# Designing a minibinder against a MarR family regulator

The target was a DNA-binding MarR family transcriptional regulator from Alphaproteobacteria, possibly one domain of it.

Target sequence: MSAAAKQQPTPALPERATPEGAAPAGASLPAVYTDLGRIIESMTRRFLDVLRMELARIGIDDLSPGQALMLINIGGEELSVRDLLERGYYLGSNASYNLKHLVEAGYVDRSASQRDRRTARLRLSERGLKLCEALRGLEAVRVEALIRTDEEAADLETTYRTLRRLERAWSDLIRYDTPEY

Starting binder: MKTIEELTEVFLEGYEEAGGQNQDLEDFLEMFSFFEEAAEEVGIDEDAAEELADELAWDIIMQ

Predicted structure:
């Protein structure tokens, strides 16, 4: 005689609540911070690759992407050597080599300041200004293609502010904390 | 008693002793900080010190 089968009521499966937090809001702060570091490293490489493609598109073959970025960062300004090197620190340890190349290739000049003739300042040459304008023109086209809505523009501005705050915080850590030797 | 020129000579000797060829960005930033502190300590004009440090960095980069 087989064992009597017991009827069990079929449990009512609760309808899954539609959680608003199905987005990645549950990630821990340390995990988000670690993932951000990887994204920044990857985005740096992608940004430089885009710049390399733009240089090729306009027929420039005597500059690296890092050198072109330094040129863009000078823009229409007059800078001391110190000013330029401090701005270029995020491009790695090649800032002095990049500056030397820009000068030798005729994109950057060093001449008496227009405001204080006792001092010398770095500025783009006429050739450098033309290249800067061409690259900014390509950037403008790319921005228009990538940022299409007011929401996307607001997101970009928020991202920029957050990254600027992190950059400042990391610079403070480097300056005030002792790195391991 | 030290002049800016004498201070520059001391700094260049230190730079060369540190292996001054092909130094990276961090070495230049330390050089600017060292020169600024030394000039302040001996009471040399800050603007003159900044000009000389800028000329020194330029000369090193372009050598």
């Amino acid at each position: 005689m087989s064992a009597a089968a017991k009827q069990q009521p079929t449990p009512a499966l609760p309808e899954r609540a539609t959680p608003e937090g199905a987005a990645p809001a549950g990630a821990s702060l340390p995990a988000v911070y670690t993932d951000l570091g990887r994204i920044i490293e990857s985005m740096t490489r992608r940004f430089l690759d885009v710049l390399r493609m733009e240089l090729a598109r306009i027929g420039i073959d005597d500059l690296s992407p890092g050198q072109a970025l330094m040129l863009i960062n000078i823009g229409g300004e007059e800078l001391s050597v110190r000013d330029l090197l401090e701005r270029g620190y995020y491009l790695g340890s090649n800032a002095s080599y990049n500056l030397k190349h820009l000068v030798e290739a005729g994109y950057v000049d060093r001449s008496a300041s227009q405001r204080d003739r006792r001092t010398a300042r770095l500025r783009l040459s006429e050739r450098g200004l033309k290249l800067c304008e061409a690259l900014r023109g390509l950037e403008a086209v790319r921005v228009e293609a990538l940022i299409r809505t007011d929401e996307e523009a607001a997101d970009l501005e928020t991202t920029y502010r957050t990254l600027r705050r992190l950059e400042r915080a990391w610079s403070d850590l480097i300056r005030y904390d002792t790195p391991e030797y | 008693m030290k002049t800016i020129e004498e201070l520059t000579e001391v700094f260049l000797e230190g730079y060369e002793e540190a292996g001054g060829q092909n130094q990276d960005l961090e070495d230049f930033l330390e050089m600017f900080s060292f020169f600024e502190e030394a000039a302040e300590e001996v009471g040399i004009d800050e603007d003159a010190a900044e000009e000389l440090a800028d000329e020194l960095a330029w000369d090193i980069i372009m050598q």

This 63-residue minibinder met the target mainly through helices 2 and 3. On helix 2, Leu25, Phe28 and Phe32 gathered around the target's Leu85, and Glu36 formed a salt bridge with target Arg82. On helix 3, Asp54 and Glu55 paired with target Arg110, while Trp58, Ile61 and Met62 covered a surface including target Val81, Lys100 and Val103.

All structures and binding outcomes here were computed, with no measurements behind them. Each step made several replacements in the parent, the best binder so far, beginning with the starting design.

## 1. Helix 2, its preceding loop and helix 3

Asp24Ile, Leu25Gln, Phe28Tyr and Glu55Asp left the binder predicted to bind about as strongly as the parent. Position 24 lost target Ser93 and position 28 lost Ser96. Gln25 left target Leu85 for Tyr89, hydrogen-bonding to its backbone, and the shorter Asp55 still paired with Arg110. Gains and losses may have cancelled, and the parent stayed.

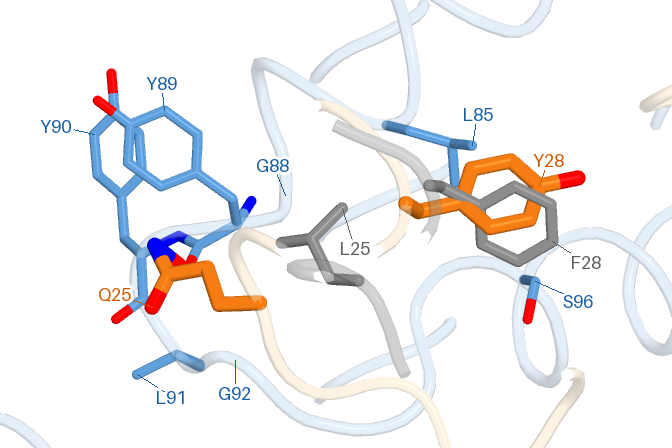
Leu25Gln and Phe28Tyr near target Leu85, Tyr89 and Ser96, with old side chains gray, new ones orange and target residues blue. In every panel, a dashed line is a polar contact in that particular model; the text goes by what most predictions agree on, which may be fewer bonds.

## 2. Hydrophobic positions on both helices

Phe32Leu and Ile61Ala yielded a binder expected to grip about as firmly as the parent. Leu32 kept target Arg82 but lost Leu85, and the small Ala61 only grazed Ser96 and Lys100. Binder Phe28 also lost contacts, but Asp54 gained a salt bridge to target Arg82 and Met62 reached Leu99, perhaps compensating. Neither replacement was kept.

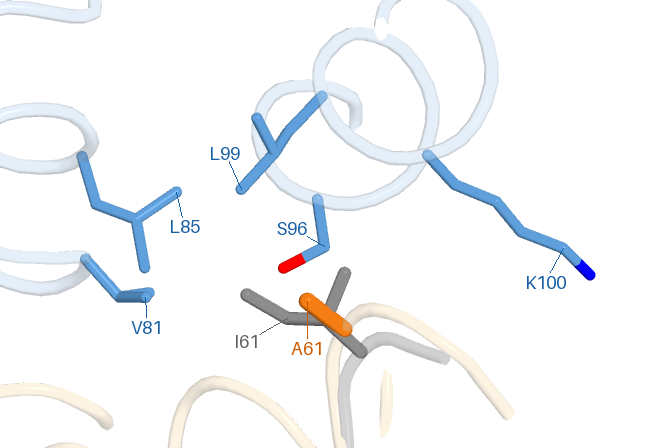
Ile61Ala near target Ser96, Leu99 and Lys100.

## 3. Positions 25 and 54

In the Leu25Trp, Asp54Leu variant, the predicted hold was far weaker, and no reliable bound structure emerged. Binder Asp54 had hydrogen-bonded to the backbone of target Val81 and Arg82 and paired with Arg110. A leucine side chain can do neither, although tryptophan's bulk near target Leu85 may also have mattered. The parent stood.

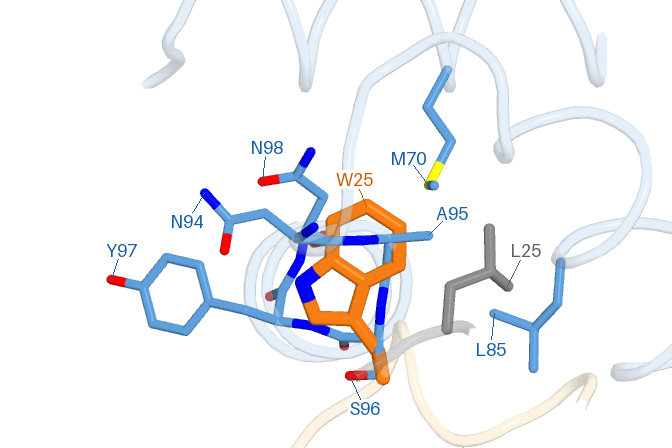
Leu25Trp, laid onto the parent's pose, near target Leu85, Asn94 and Ser96.

## 4. Along helix 3

With Glu51Tyr, Glu55Trp, Trp58Ile and Met62Lys, computed binding fell sharply, and the binder could not be placed with confidence. Trp58 had spanned target Val81, Val103, Arg110 and Leu122, a patch probably too broad for isoleucine. The variant also removed the acid at 55 facing target Arg110 and put a positive charge near Lys100. It was discarded.

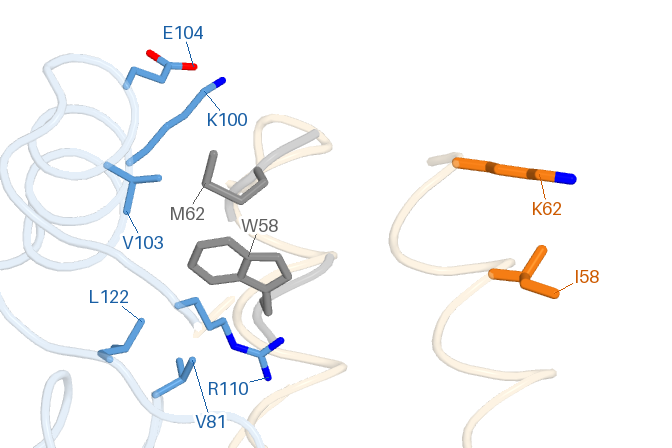
Met62Lys and Trp58Ile, laid onto the parent's pose, near target Val81, Lys100, Val103 and Arg110.

## 5. Two acids and two hydrophobic residues

After Leu29Met, Glu36His, Asp54Asn and Ile61Gln, the binder was predicted to bind much less strongly, with no dependable pose. The acids at 36 and 54 had paired with target Arg82 and Arg110. Asparagine resembles aspartate in shape but lacks its charge, so lost electrostatic attraction was one plausible cause. The parent remained.

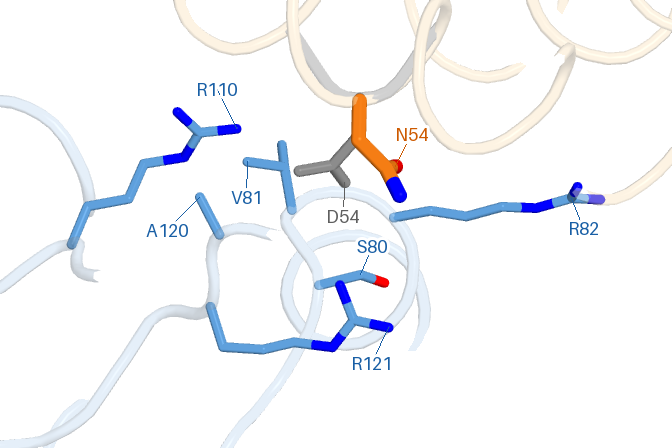
Asp54Asn, laid onto the parent's pose, near target Ser80, Val81, Arg82 and Arg110.

## 6. Helix 3 and the C-terminus

Glu51Lys, Ala57Gly, Ile61Val and Gln63Met gave a far looser predicted grip and an uncertain placement. Binder Glu51 had lain against target Arg118 and Thr119, where lysine could be repelled. Glycine tends to destabilize helices, and valine offered less surface to target Ser96 and Lys100. None was carried forward.

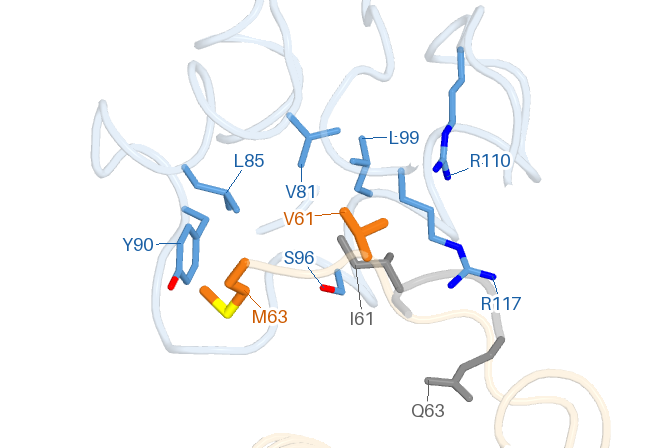
Ile61Val and Gln63Met, with target residues including Leu85, Ser96 and Leu99.

## 7. Across both helices

For Leu25His, Phe32Glu, Asp54Ile and Ile61Tyr, the modelled hold was much weaker, and no trustworthy complex formed. Binder Leu25 and Phe32 had both covered target Leu85, a nonpolar side chain poorly suited to polar replacements. Isoleucine also removed the hydrogen-bonding carboxylate at 54. The parent was retained.

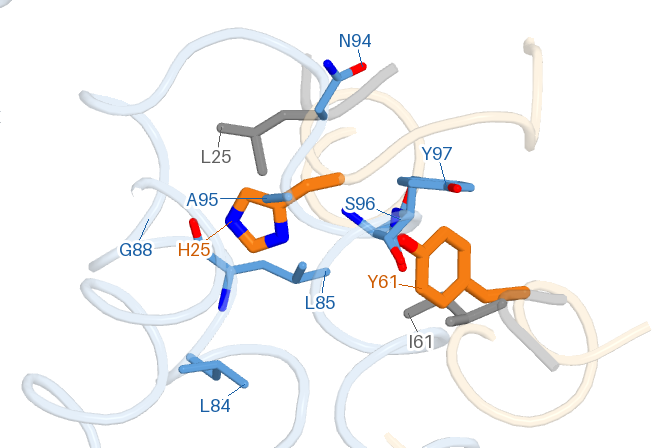
Leu25His and Ile61Tyr, laid onto the parent's pose, near target Leu85, Asn94 and Ser96.

## 8. Positions 29, 51, 54 and 61

With Leu29His, Glu51Leu, Asp54Tyr and Ile61Leu, predicted binding dropped steeply, again without a credible pose. The binder gave up acids beside target Arg110 and Arg118, and tyrosine was probably too large for the spot against Ser80 and Val81 that Asp54 had filled. The variant was set aside.

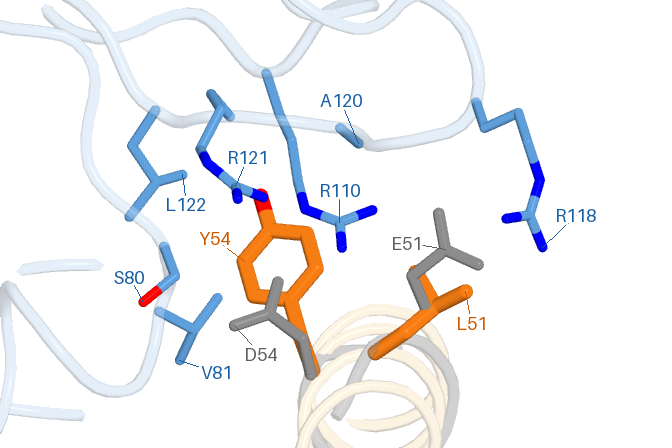
Asp54Tyr and Glu51Leu, laid onto the parent's pose, near target Val81, Arg110 and Arg118.

## 9. Position 25 and the middle of helix 3

Leu25Asn, Glu51Ala, Glu55Ile and Ala57Leu produced a binder expected to bind less strongly. Asn25 traded target Leu85 for Tyr89 and a hydrogen bond to the Gly92 backbone, while Leu57 reached Val81 and Leu85. These gains apparently did not offset losing Glu51's hydrogen bond to target Thr119 and Glu55's salt bridge to Arg110. The parent stayed.

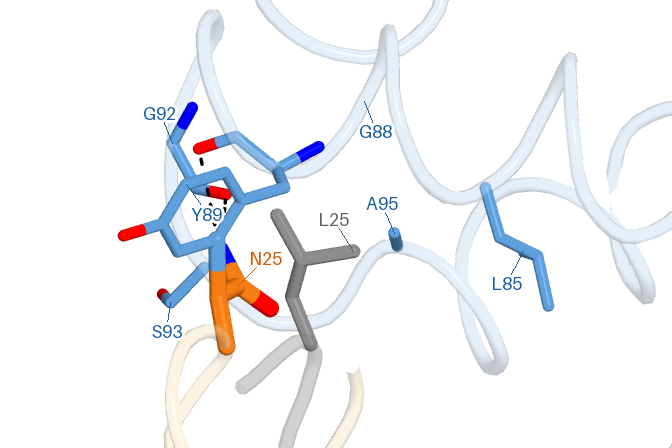
Leu25Asn near target Leu85, Tyr89 and Gly92.

## 10. The loop and the end of helix 2

Gln23Lys and Glu36Gln yielded a weaker computed grip. Lys23 hydrogen-bonded through its backbone to target Ser96, but neutral Gln36 lost the salt bridge to Arg82. The binder shifted, with Leu25 and Phe28 reaching target Val81 and Phe32 leaving Arg82. This suggested that the charge at 36 helped position helix 2, and the parent was kept.

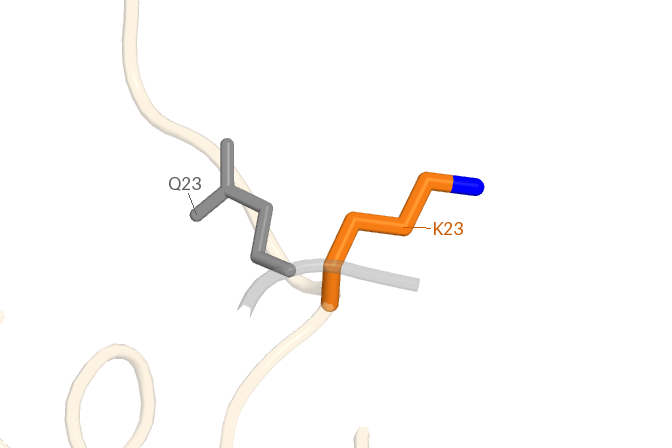
Gln23Lys, with no target residue near enough to be drawn.

## 11. Positions 36 and 55

In the Glu36Tyr, Glu55Arg variant, the predicted hold was far weaker, with no convincing placement. The original glutamates had paired with target Arg82 and Arg110. Tyrosine could not supply the negative charge, and arginine at 55 would probably repel its former partner. Both replacements were dropped.

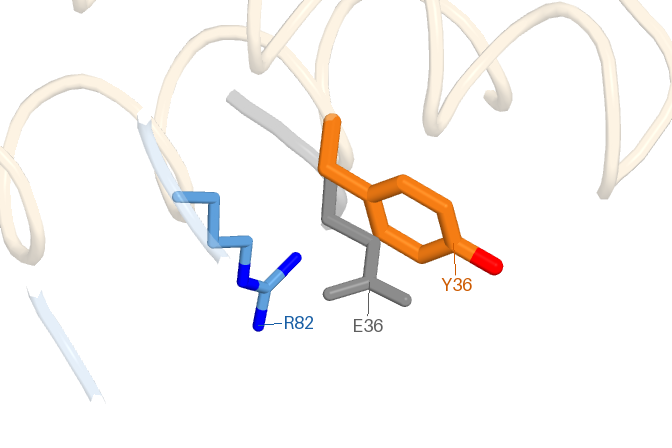
Glu36Tyr, laid onto the parent's pose, near target Arg82.

## 12. The middle of both helices

With Phe32Met, Ser33Arg, Glu55Asp and Ala57Met, predicted binding went up. Ala57 had only brushed target Val81, whereas the longer Met57 lay against Val81, Arg82 and Leu85. Met32 kept target Arg82 but left Leu85, Asp55 preserved the Arg110 salt bridge, and Arg33 found no lasting partner. Binder Leu25 moved from target Leu85 to Tyr90, and Phe28 exchanged Ser96 for Arg82 and Glu86.

Filling space at 57 was a plausible contributor, though leucine there had not rescued step 9 and no replacement was isolated. This variant became the parent.

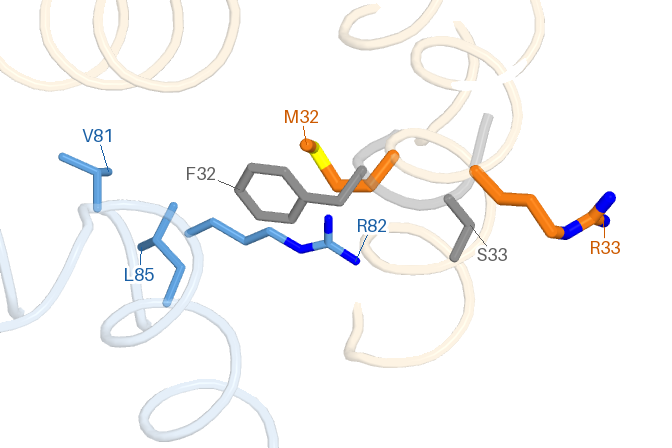
Phe32Met and Ser33Arg near target Val81, Arg82 and Leu85.

## 13. Positions 28 and 51

Phe28Glu and Glu51Asp left the binder predicted to bind far less strongly than its new parent. The Phe28 ring had rested on target Arg82, Leu85, Glu86 and Tyr89, but Glu28 only hydrogen-bonded to Ser96. The pose moved, and binder Leu25 left target Tyr89 and Tyr90. A hydrogen bond from Asp51 to target Thr119 apparently could not make up for the lost aromatic surface. The parent stood.

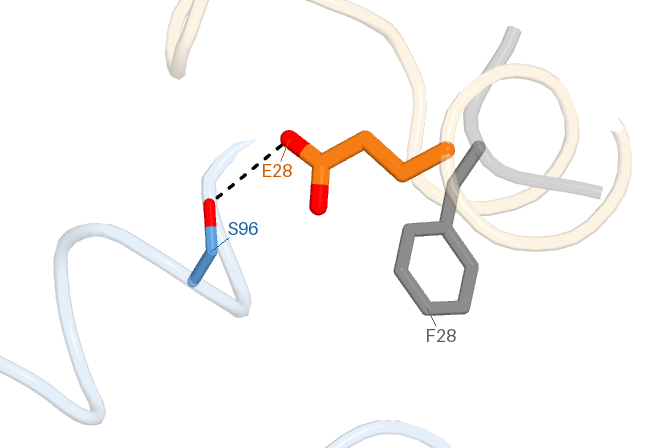
Phe28Glu near target Ser96, with the parent laid onto the new pose.

## 14. Positions 22 and 36

Asn22Phe and Glu36Asp yielded a binder expected to grip more firmly. Asn22, in the loop, had made no consistent contact, but Phe22 settled against target Leu85 and Ser96 and hydrogen-bonded through its backbone to Tyr89. Asp36 kept the Arg82 salt bridge. The added nonpolar contact probably outweighed the hydrogen bonds lost from binder Asp54 to target Arg82 and from Gln63 to Lys100. Both replacements entered the new parent.

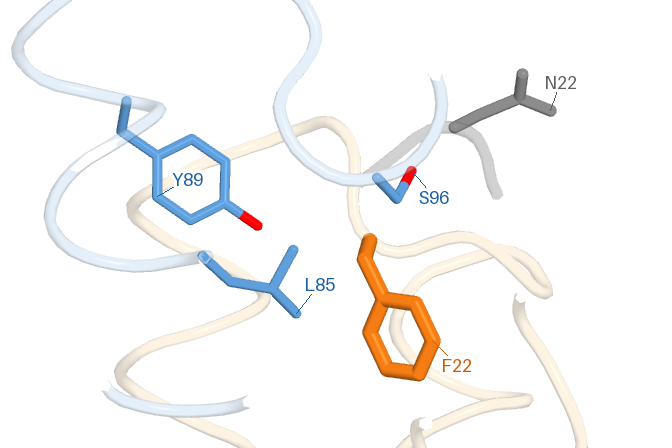
Asn22Phe near target Leu85, Tyr89 and Ser96, with the previous parent laid onto the new pose.

## 15. The two ends of helix 2

In the Leu25Tyr, Asp36Asn variant, the modelled hold was much weaker. Tyr25 lay on target Leu85 and Glu86 instead of Tyr89 and Tyr90. Asn36 lost target Arg82, as did binder Met32. This echoed step 10, where an amide also replaced the acid, though the tyrosine may have shared responsibility. The parent remained.

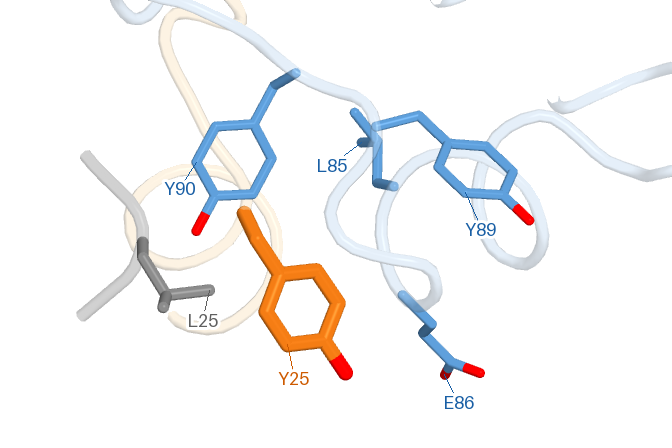
Leu25Tyr near target Leu85, Glu86, Tyr89 and Tyr90.

## 16. The loop and both helices

With Phe22Leu, Asp36Ser, Met57Phe and Met62Ile, computed binding fell sharply, leaving no reliable pose. Serine removed the charge facing target Arg82, and leucine offered less surface to Leu85. Stiffer side chains may also have fitted poorly where the methionines had met target Val81 and Val103. None was adopted.

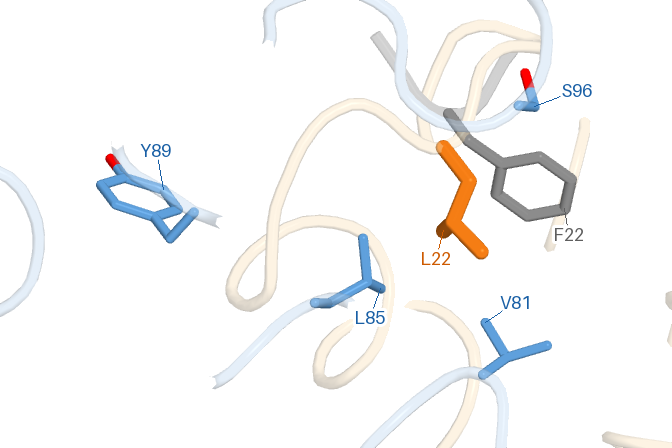
Phe22Leu near target Leu85, Tyr89 and Ser96.

## 17. The start of helix 2

After Glu26Val and Phe28Tyr, the binder was predicted to bind less strongly. Val26 scarcely reached target Ile174, which Glu26 had contacted, although binder Leu25 now met it. Tyr28 kept target Leu85 and Tyr89 but lost Arg82 and Glu86, and binder Phe22 slipped off Ser96. Tyrosine at 28 had been tolerated in step 1, so its effect may have depended on its neighbors. The parent stayed.

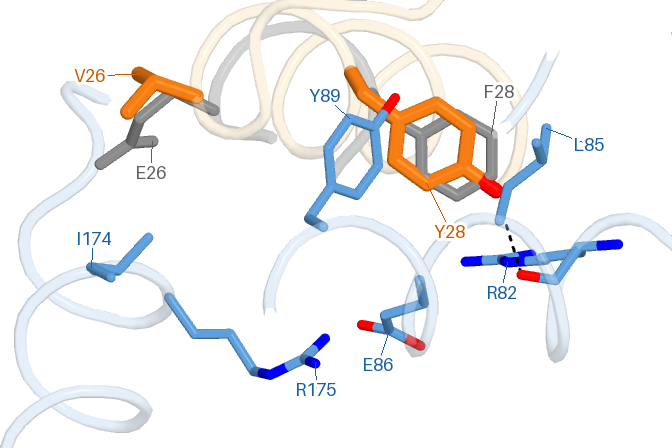
Phe28Tyr and Glu26Val near target Arg82, Leu85, Tyr89 and Ile174.

## 18. Three acids and position 61

Glu26Lys, Asp36Glu, Asp54Phe and Ile61His gave a far weaker predicted grip and no dependable complex. Glutamate at 36 had served earlier parents, making it an unlikely cause. More probably, Phe54 disrupted the hydrogen bond to the target's Val81 backbone, or His61 suited Leu85, Ser96 and Lys100 poorly. The variant was not kept.

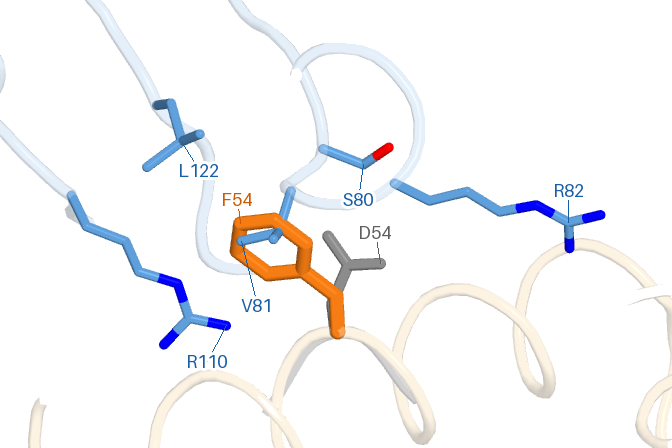
Asp54Phe, laid onto the parent's pose, near target Ser80, Val81 and Arg110.

## What the predictions favor against this target

The best design came from step 14 and carried Asn22Phe, Phe32Met, Ser33Arg, Glu36Asp, Glu55Asp and Ala57Met. It was predicted to bind far better than the start, with a confidently modelled interface.

Final binder: MKTIEELTEVFLEGYEEAGGQFQDLEDFLEMMRFFDEAAEEVGIDEDAAEELADDLMWDIIMQ

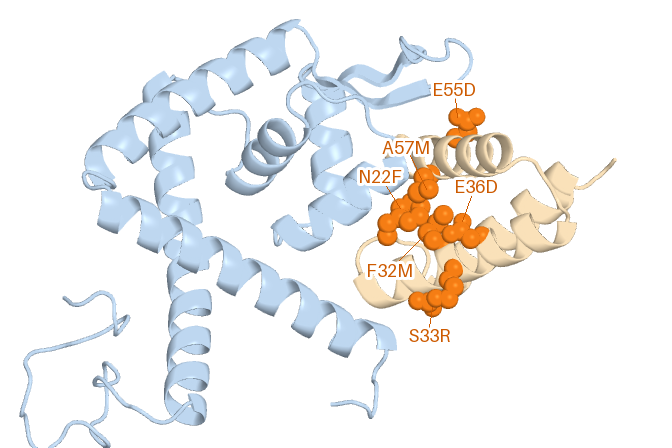
The final complex, with the target pale blue, the binder pale orange and side chains differing from the start as orange spheres.

Because replacements always came in groups, preferences at single positions remained inferences. The predictions favored acids at binder positions 36 and 55, facing target Arg82 and Arg110, with either aspartate or glutamate serving. They also favored Asp54 against the target's Val81 backbone, since every variant that replaced it lost its pose. Arg33 was no clear asset, as it sat near the like charge of target Arg175.

Nonpolar side chains carried much of the remaining interface: Phe22 and Phe28 around target Leu85, Leu25 on Tyr89 and Tyr90, Met57 on Val81 and Arg82, and Trp58 and Met62 on Val103. Positions 32 and 61 tolerated smaller nonpolar residues.

The predictions argued against neutralizing or reversing the key acids, putting charge into the nonpolar contacts and shrinking Trp58. They favored keeping the acidic anchors while extending hydrophobic coverage around the target's Val81 and Leu85.